# Mutating a nanobody against a DUF5678 domain-containing protein

The target was a DUF5678 domain-containing protein from unclassified Betaproteobacteria, possibly a single domain of it.

Target sequence: MNPAQEAALGRLDASREMFFHEYPNQWIAVNANGTVRAAERFDLLARQPGVDPESFVFAFVRVGARA

Starting nanobody, numbered sequentially along the chain: QVQLVESGGGLVQAGGSLRLSCAASGNLSGNYVMGWYRQTPGSQRELVATIEASGGKIAGNTNYVDSVKGRFTISGDNAKNTVYLQMSSLKPEDTAVYYCNLLDPGAGIGVVSMYWGQGTQVTVSS

Binding was never measured, and every structure and outcome described here is a model's prediction.

## Step 1: V111L

The first mutation lengthened V111, in the binder's CDR3 loop, to leucine. The starting nanobody could not be placed reliably on the target, so the valine had no known partners. By the model, the mutant was about as likely to bind as the start, which remained the running best. Its placement was still uncertain.

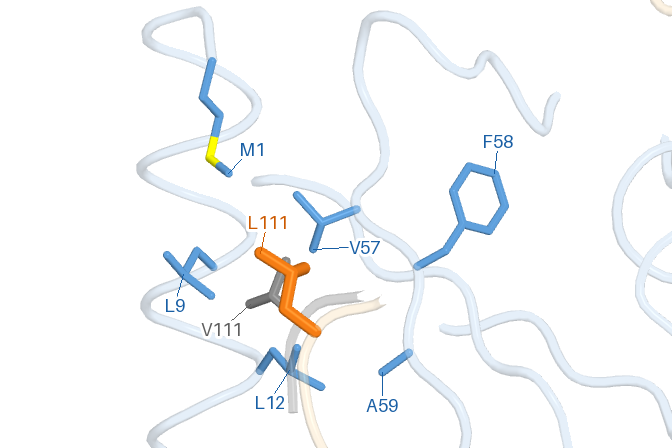
V111L near target L9, L12, V57 and F58, with the old side chain in gray, the new one in orange and target residues in blue. The close-ups each come from a single predicted structure, whose polar contacts are dashed; some don't hold up in repeat predictions, and the text doesn't count them.

## Step 2: V111I

The same valine, with no assignable contacts, became isoleucine, which keeps the branch next to the backbone and adds a carbon. The predicted chance of binding hardly moved, and the mutation was dropped. Like leucine, isoleucine failed to settle the nanobody on a site.

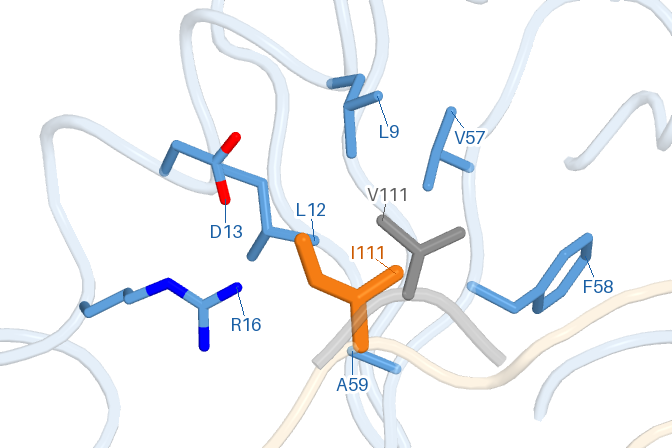
V111I with target L9, L12, D13, R16 and F58.

## Step 3: A107E

A107E put a negative charge into CDR3, in place of an alanine whose partners were likewise unknown. The model found binding neither more nor less likely, and the start was retained. The complex stayed too poorly defined to show whether the glutamate could pair with a target residue.

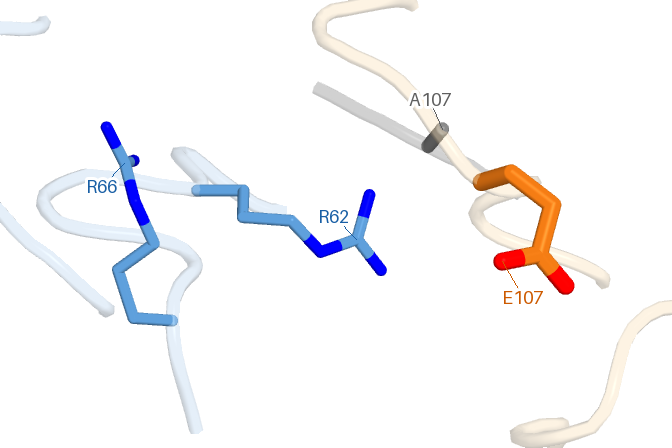
A107E with target R62 and R66.

## Step 4: M114N

Near the end of CDR3, M114, also without established contacts, was exchanged for the shorter, polar asparagine. This made the nanobody less likely to bind, by the model, and was discarded. Losing a hydrophobic side chain may have been the cost, but neither version had a dependable pose in which to test that idea.

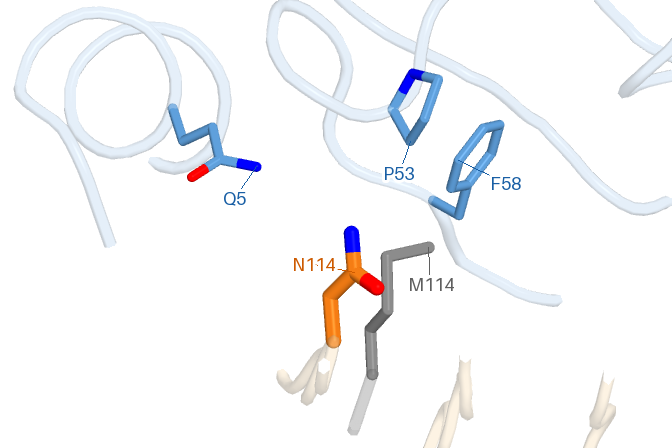
M114N with target Q5, P53 and F58.

## Step 5: V33I

In CDR1, V33 was enlarged to isoleucine. Its contacts in the starting design could not be determined. The model judged the mutant more likely to bind, and it became the running best. The nanobody now took up a defined position, with I33 against target W27, on a strand, and F42, on a helix. The extra carbon probably improved the nonpolar fit to these rings enough to favor one orientation.

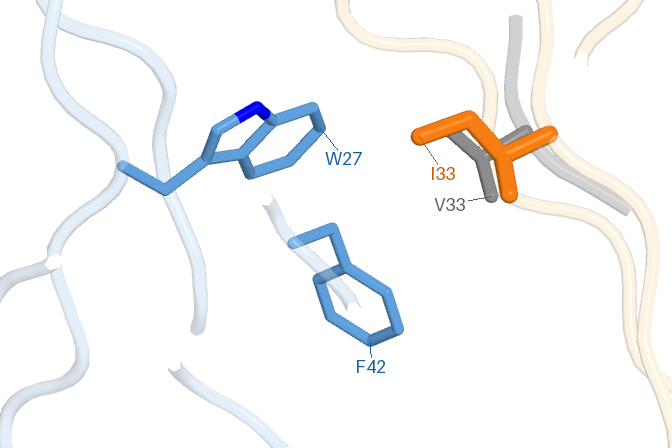
V33I with target W27 and F42.

## Step 6: L103Q

In the running best, CDR3 residue L103 rested on the same target pair, W27 and F42. It was replaced by glutamine, similar in size but polar. Binding became far less likely in the model, and the leucine was kept. The defined pose disappeared altogether. An amide is costly to bury without hydrogen-bond partners, so the result suggested that this hydrophobic contact anchored the complex.

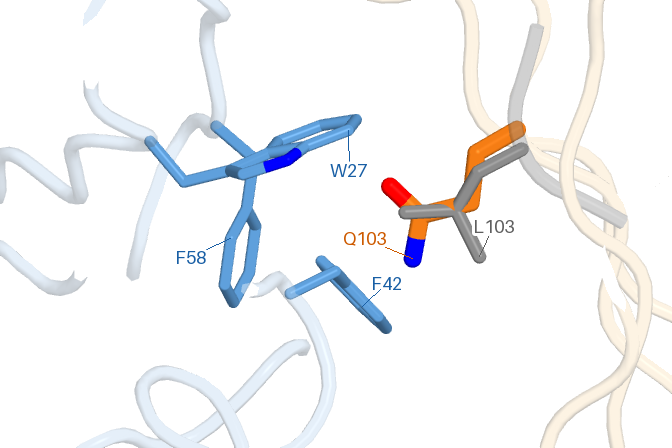
L103Q with target W27, F42 and F58.

## Step 7: I109L

Binder I109, in CDR3, lay against target V61 and made a hydrogen bond involving the backbone with R16. Exchanging it for its isomer leucine left the predicted likelihood of binding about the same, so the running best stood. L109 preserved both interactions and added packing with L12, R16 and F20 on the target's helical surface. The contacts did not explain why this wider reach brought no benefit.

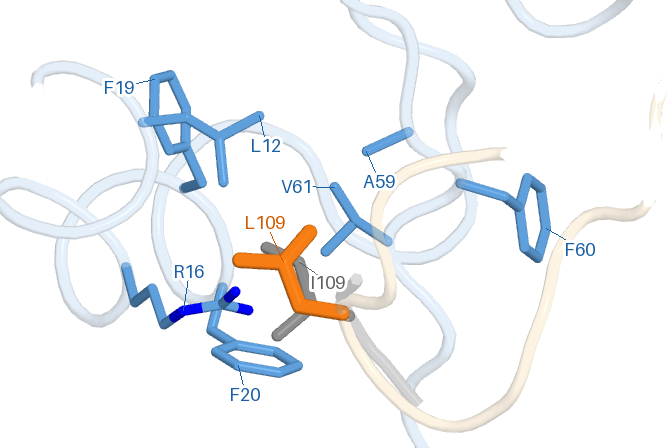
I109L with target L12, R16, F20 and V61.

## Step 8: L103F

L103, the binder leucine against target W27 and F42, was next changed to phenylalanine. By the model, this mutant was less likely to bind, and it was set aside. The ring still met W27 and F42 and also reached F58. Taken with the larger loss for glutamine, this implied that the site required a nonpolar residue and suited the shape of leucine better than a broad, rigid ring.

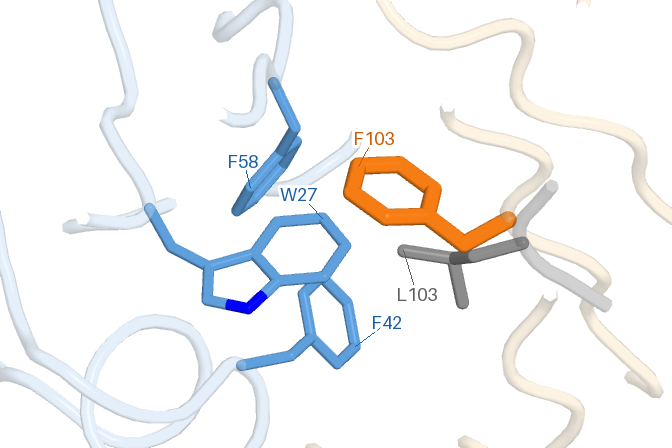
L103F with target W27, F42 and F58.

## Step 9: V111L

V111L was tried again, now in the V33I background, where the valine touched target L9. This time the model gave a lower chance of binding, and the valine stayed. L111 contacted target V57 instead of L9, and binder framework residue R45 lost its packing with target E54. Leucine may have shifted the nanobody on the surface, a cost that might have gone unseen while there was no settled pose to disturb.

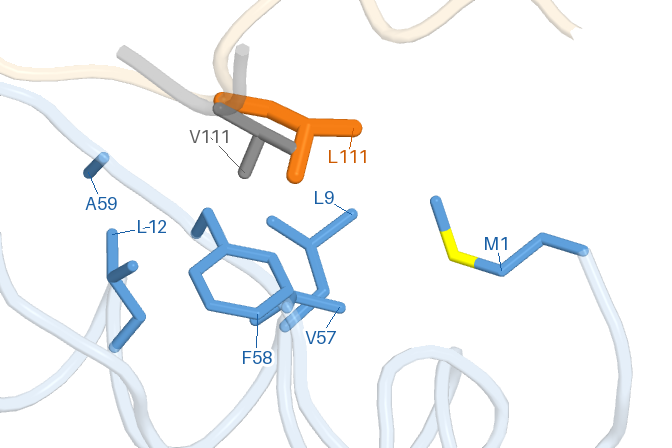
V111L with target L9, L12, V57 and F58.

## Step 10: G108K

G108, in CDR3, only brushed target F60 and R62 before its mutation to lysine. The modelled prospect of binding was essentially unchanged, and the lysine was not adopted. It found no lasting partner, and binder L103 lost contact with target W27. The lysine probably faced solvent, although the contacts left it unclear why the change at L103 cost so little.

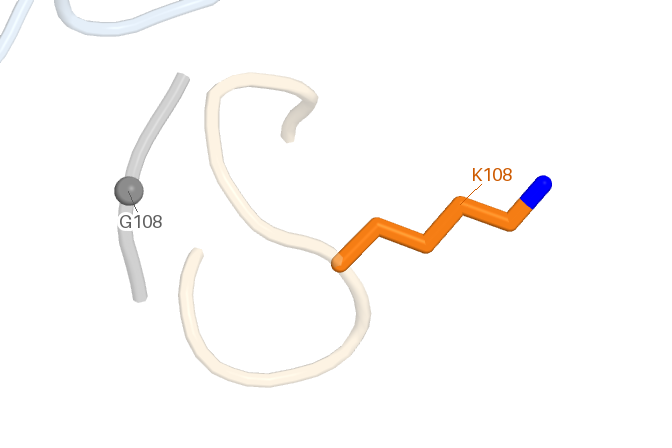
G108K, with the old binder superimposed on the new pose and no target residue near enough to draw.

## Step 11: G106F

Another CDR3 glycine, G106, which grazed target R62, was given a phenylalanine ring. The resulting nanobody was no more or less likely to bind, by the model, and was not pursued. F106 made no persistent contact with the target, although binder M114 gained one with F42. A hydrophobic group presumably offered little where it had no surface to cover.

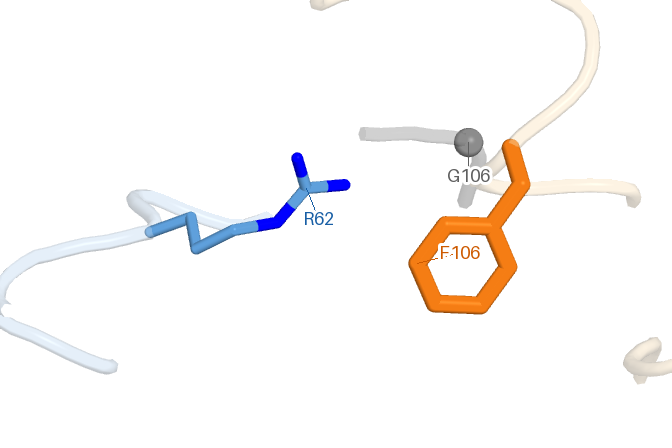
G106F with target R62.

## Step 12: V111W

Binder V111, in contact with target L9, was replaced by the much larger tryptophan. The model rated binding about equally likely, leaving the running best unchanged. W111 retained L9, spread over L12, D13, R16 and A59, and formed a hydrogen bond to D13. Bulk alone therefore seemed not to explain the loss with leucine, and keeping hold of L9 may have mattered more. Why the added contacts gave no gain was not apparent.

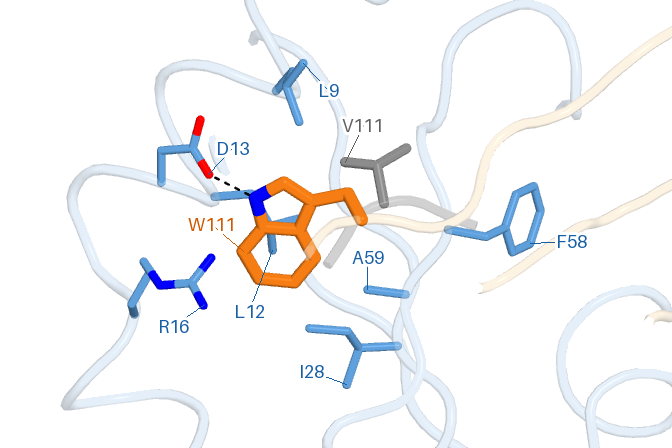
V111W with target L9, L12, D13, R16 and A59.

## Step 13: G110M

CDR3 residue G110 skimmed the target strand at F58, A59 and F60, and was mutated to methionine. Binding was more likely by the model, making V33I/G110M the running best. The new side chain nestled among target L12, R16, F19, F20, A59 and V61, while its backbone hydrogen-bonded to that of F60. Methionine probably filled a largely nonpolar hollow between helix and strand that glycine had left empty. Replacing the flexible glycine may also have steadied the loop for backbone pairing.

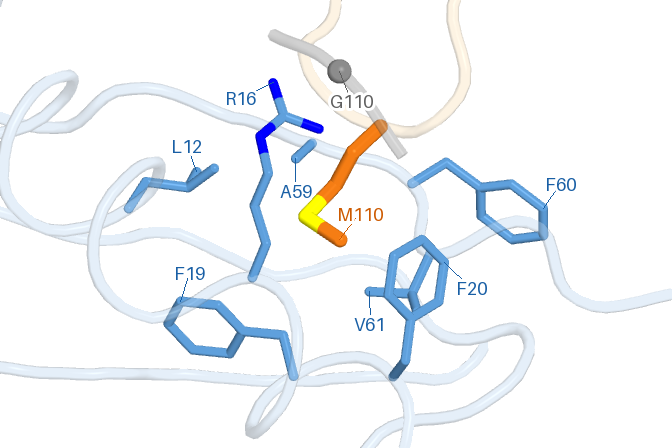
G110M with target L12, R16, F19, F20, A59, F60 and V61.

## Step 14: T50L

In CDR2, T50 sat against target F42. Substituting leucine produced a nanobody that the model considered less likely to bind, and the threonine was retained. L50 still touched F42 but extended to D43 as well. The longer nonpolar side chain may have crowded this acidic residue, shielding it from water without offering a hydrogen bond.

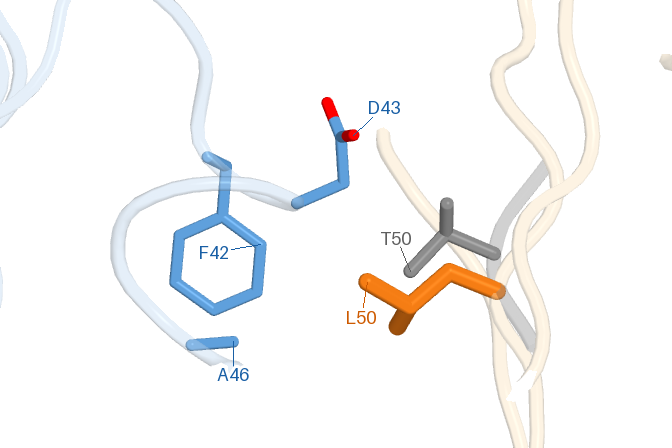
T50L with target F42, D43 and A46.

## Step 15: I109M

With methionine at position 110, binder I109 made only glancing contact with target R16, F20, F60, R62 and R66. Changing it to methionine had no appreciable effect on the predicted likelihood of binding, and the isoleucine stayed. M109 merely grazed R62. With its neighbor occupying the hollow by R16 and F20, this side chain apparently had little to contribute.

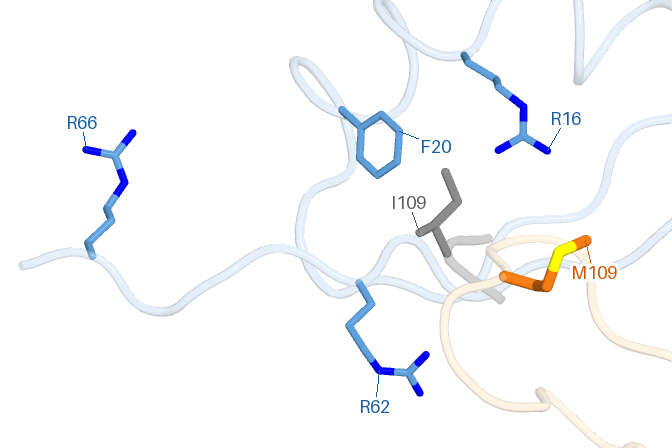
I109M with target R16, F20, R62 and R66.

## Step 16: T50V

Binder T50, beside target F42, was changed to valine, which has nearly the same shape but a methyl in place of the hydroxyl. By the model, binding was about as likely as before, so the running best was kept. V50 maintained the F42 contact, and binder I109 gained a backbone hydrogen bond with target R62. The hydroxyl thus seemed dispensable, pointing to size or shape as the problem with leucine.

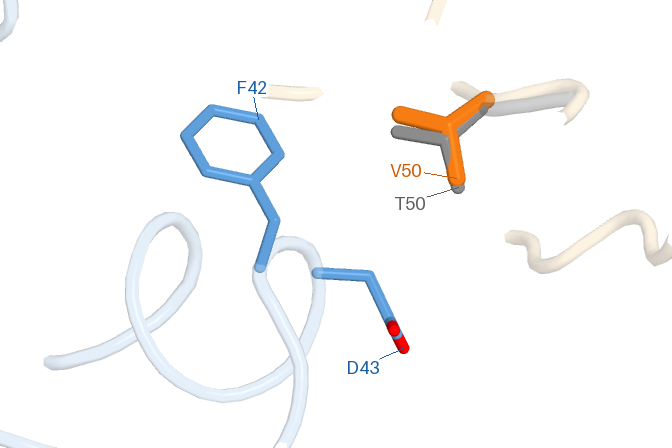
T50V with target F42 and D43.

## Step 17: V112M

V112, in CDR3, lay against target W27, F58 and A59, and its backbone was hydrogen-bonded to that of F58. Mutation to methionine raised the chance of binding in the model, and V33I/G110M/V112M became the running best. M112 kept all of these interactions and also reached F60. Its longer, flexible side chain probably covered the aromatic surface more completely without disturbing the backbone pairing.

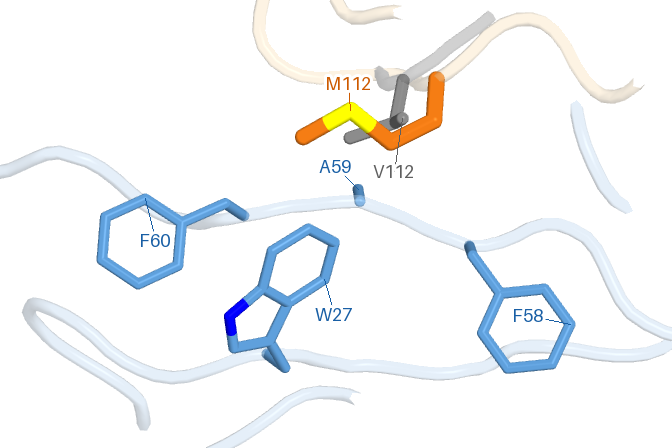
V112M with target W27, F58, A59 and F60.

## Step 18: I109M

I109M was repeated in the new background, where the isoleucine had no consistent partner on the target. The model found the mutant about equally likely to bind, and it was not carried forward. The methionine stayed clear of the target too. Position 109 appeared indifferent to the choice among the aliphatic residues tried.

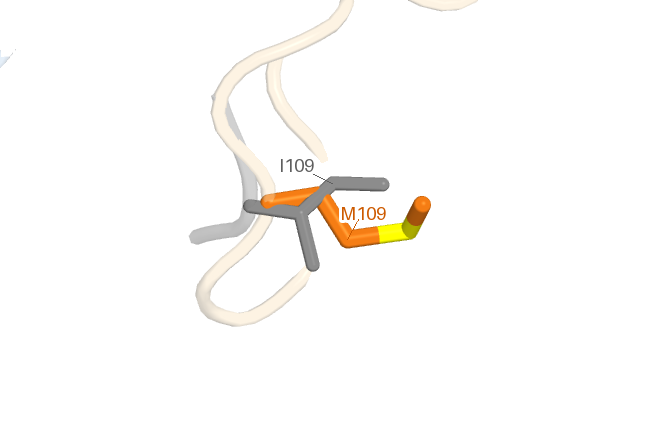
I109M, with no target residue near enough to draw.

## The final design and the target's preferences

The best design overall was V33I/G110M/V112M. By the model it was far more likely to bind than the start, although its interface was predicted with only moderate confidence.

Final sequence: QVQLVESGGGLVQAGGSLRLSCAASGNLSGNYIMGWYRQTPGSQRELVATIEASGGKIAGNTNYVDSVKGRFTISGDNAKNTVYLQMSSLKPEDTAVYYCNLLDPGAGIMVMSMYWGQGTQVTVSS

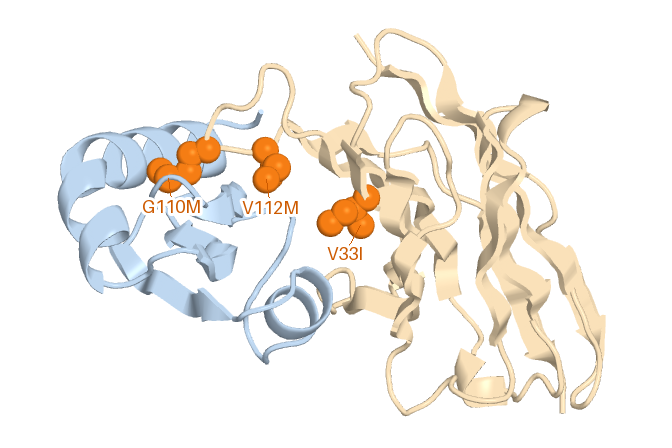
The final complex, with the target in pale blue, the binder in pale orange and the side chains that differ from the start as orange spheres.

The predictions favored hydrophobic side chains of the right shape on two neighboring target surfaces. The first was the aromatic pair W27 and F42, covered by binder I33 and L103, with T50 beside F42. Isoleucine was preferred to valine at 33, leucine to glutamine or phenylalanine at 103, and a compact threonine or valine to leucine at 50.

The second was the target strand from F58 to V61 and the helical surface next to it. Binder positions 110 and 112 paired with the strand through their backbones, and both favored the long, flexible, nonpolar methionine. M110 reached target L12, R16, F20 and V61, while M112 covered W27, F58, A59 and F60. Between them, V111 met L9 and L12, and further along M114 rested on F58.

The binder's framework completed the modelled interface, though none of these residues was varied. Y37 and W116 lay against target P53, and L47 against D43. Q44 hydrogen-bonded to the backbone of target V51 and N63 to D43, while R45 and D66 formed salt bridges with target E54 and R47, respectively.

The predictions argued against polar replacements at binder positions 103 and 114, a ring at 103, and leucine at 50 or 111. They offered no reward for the mutations tried at 106 to 109, nor for extra contacts in themselves. What they favored was closer nonpolar packing on the target's aromatic surface and in the hollow beside its strand, with the backbone pairing intact.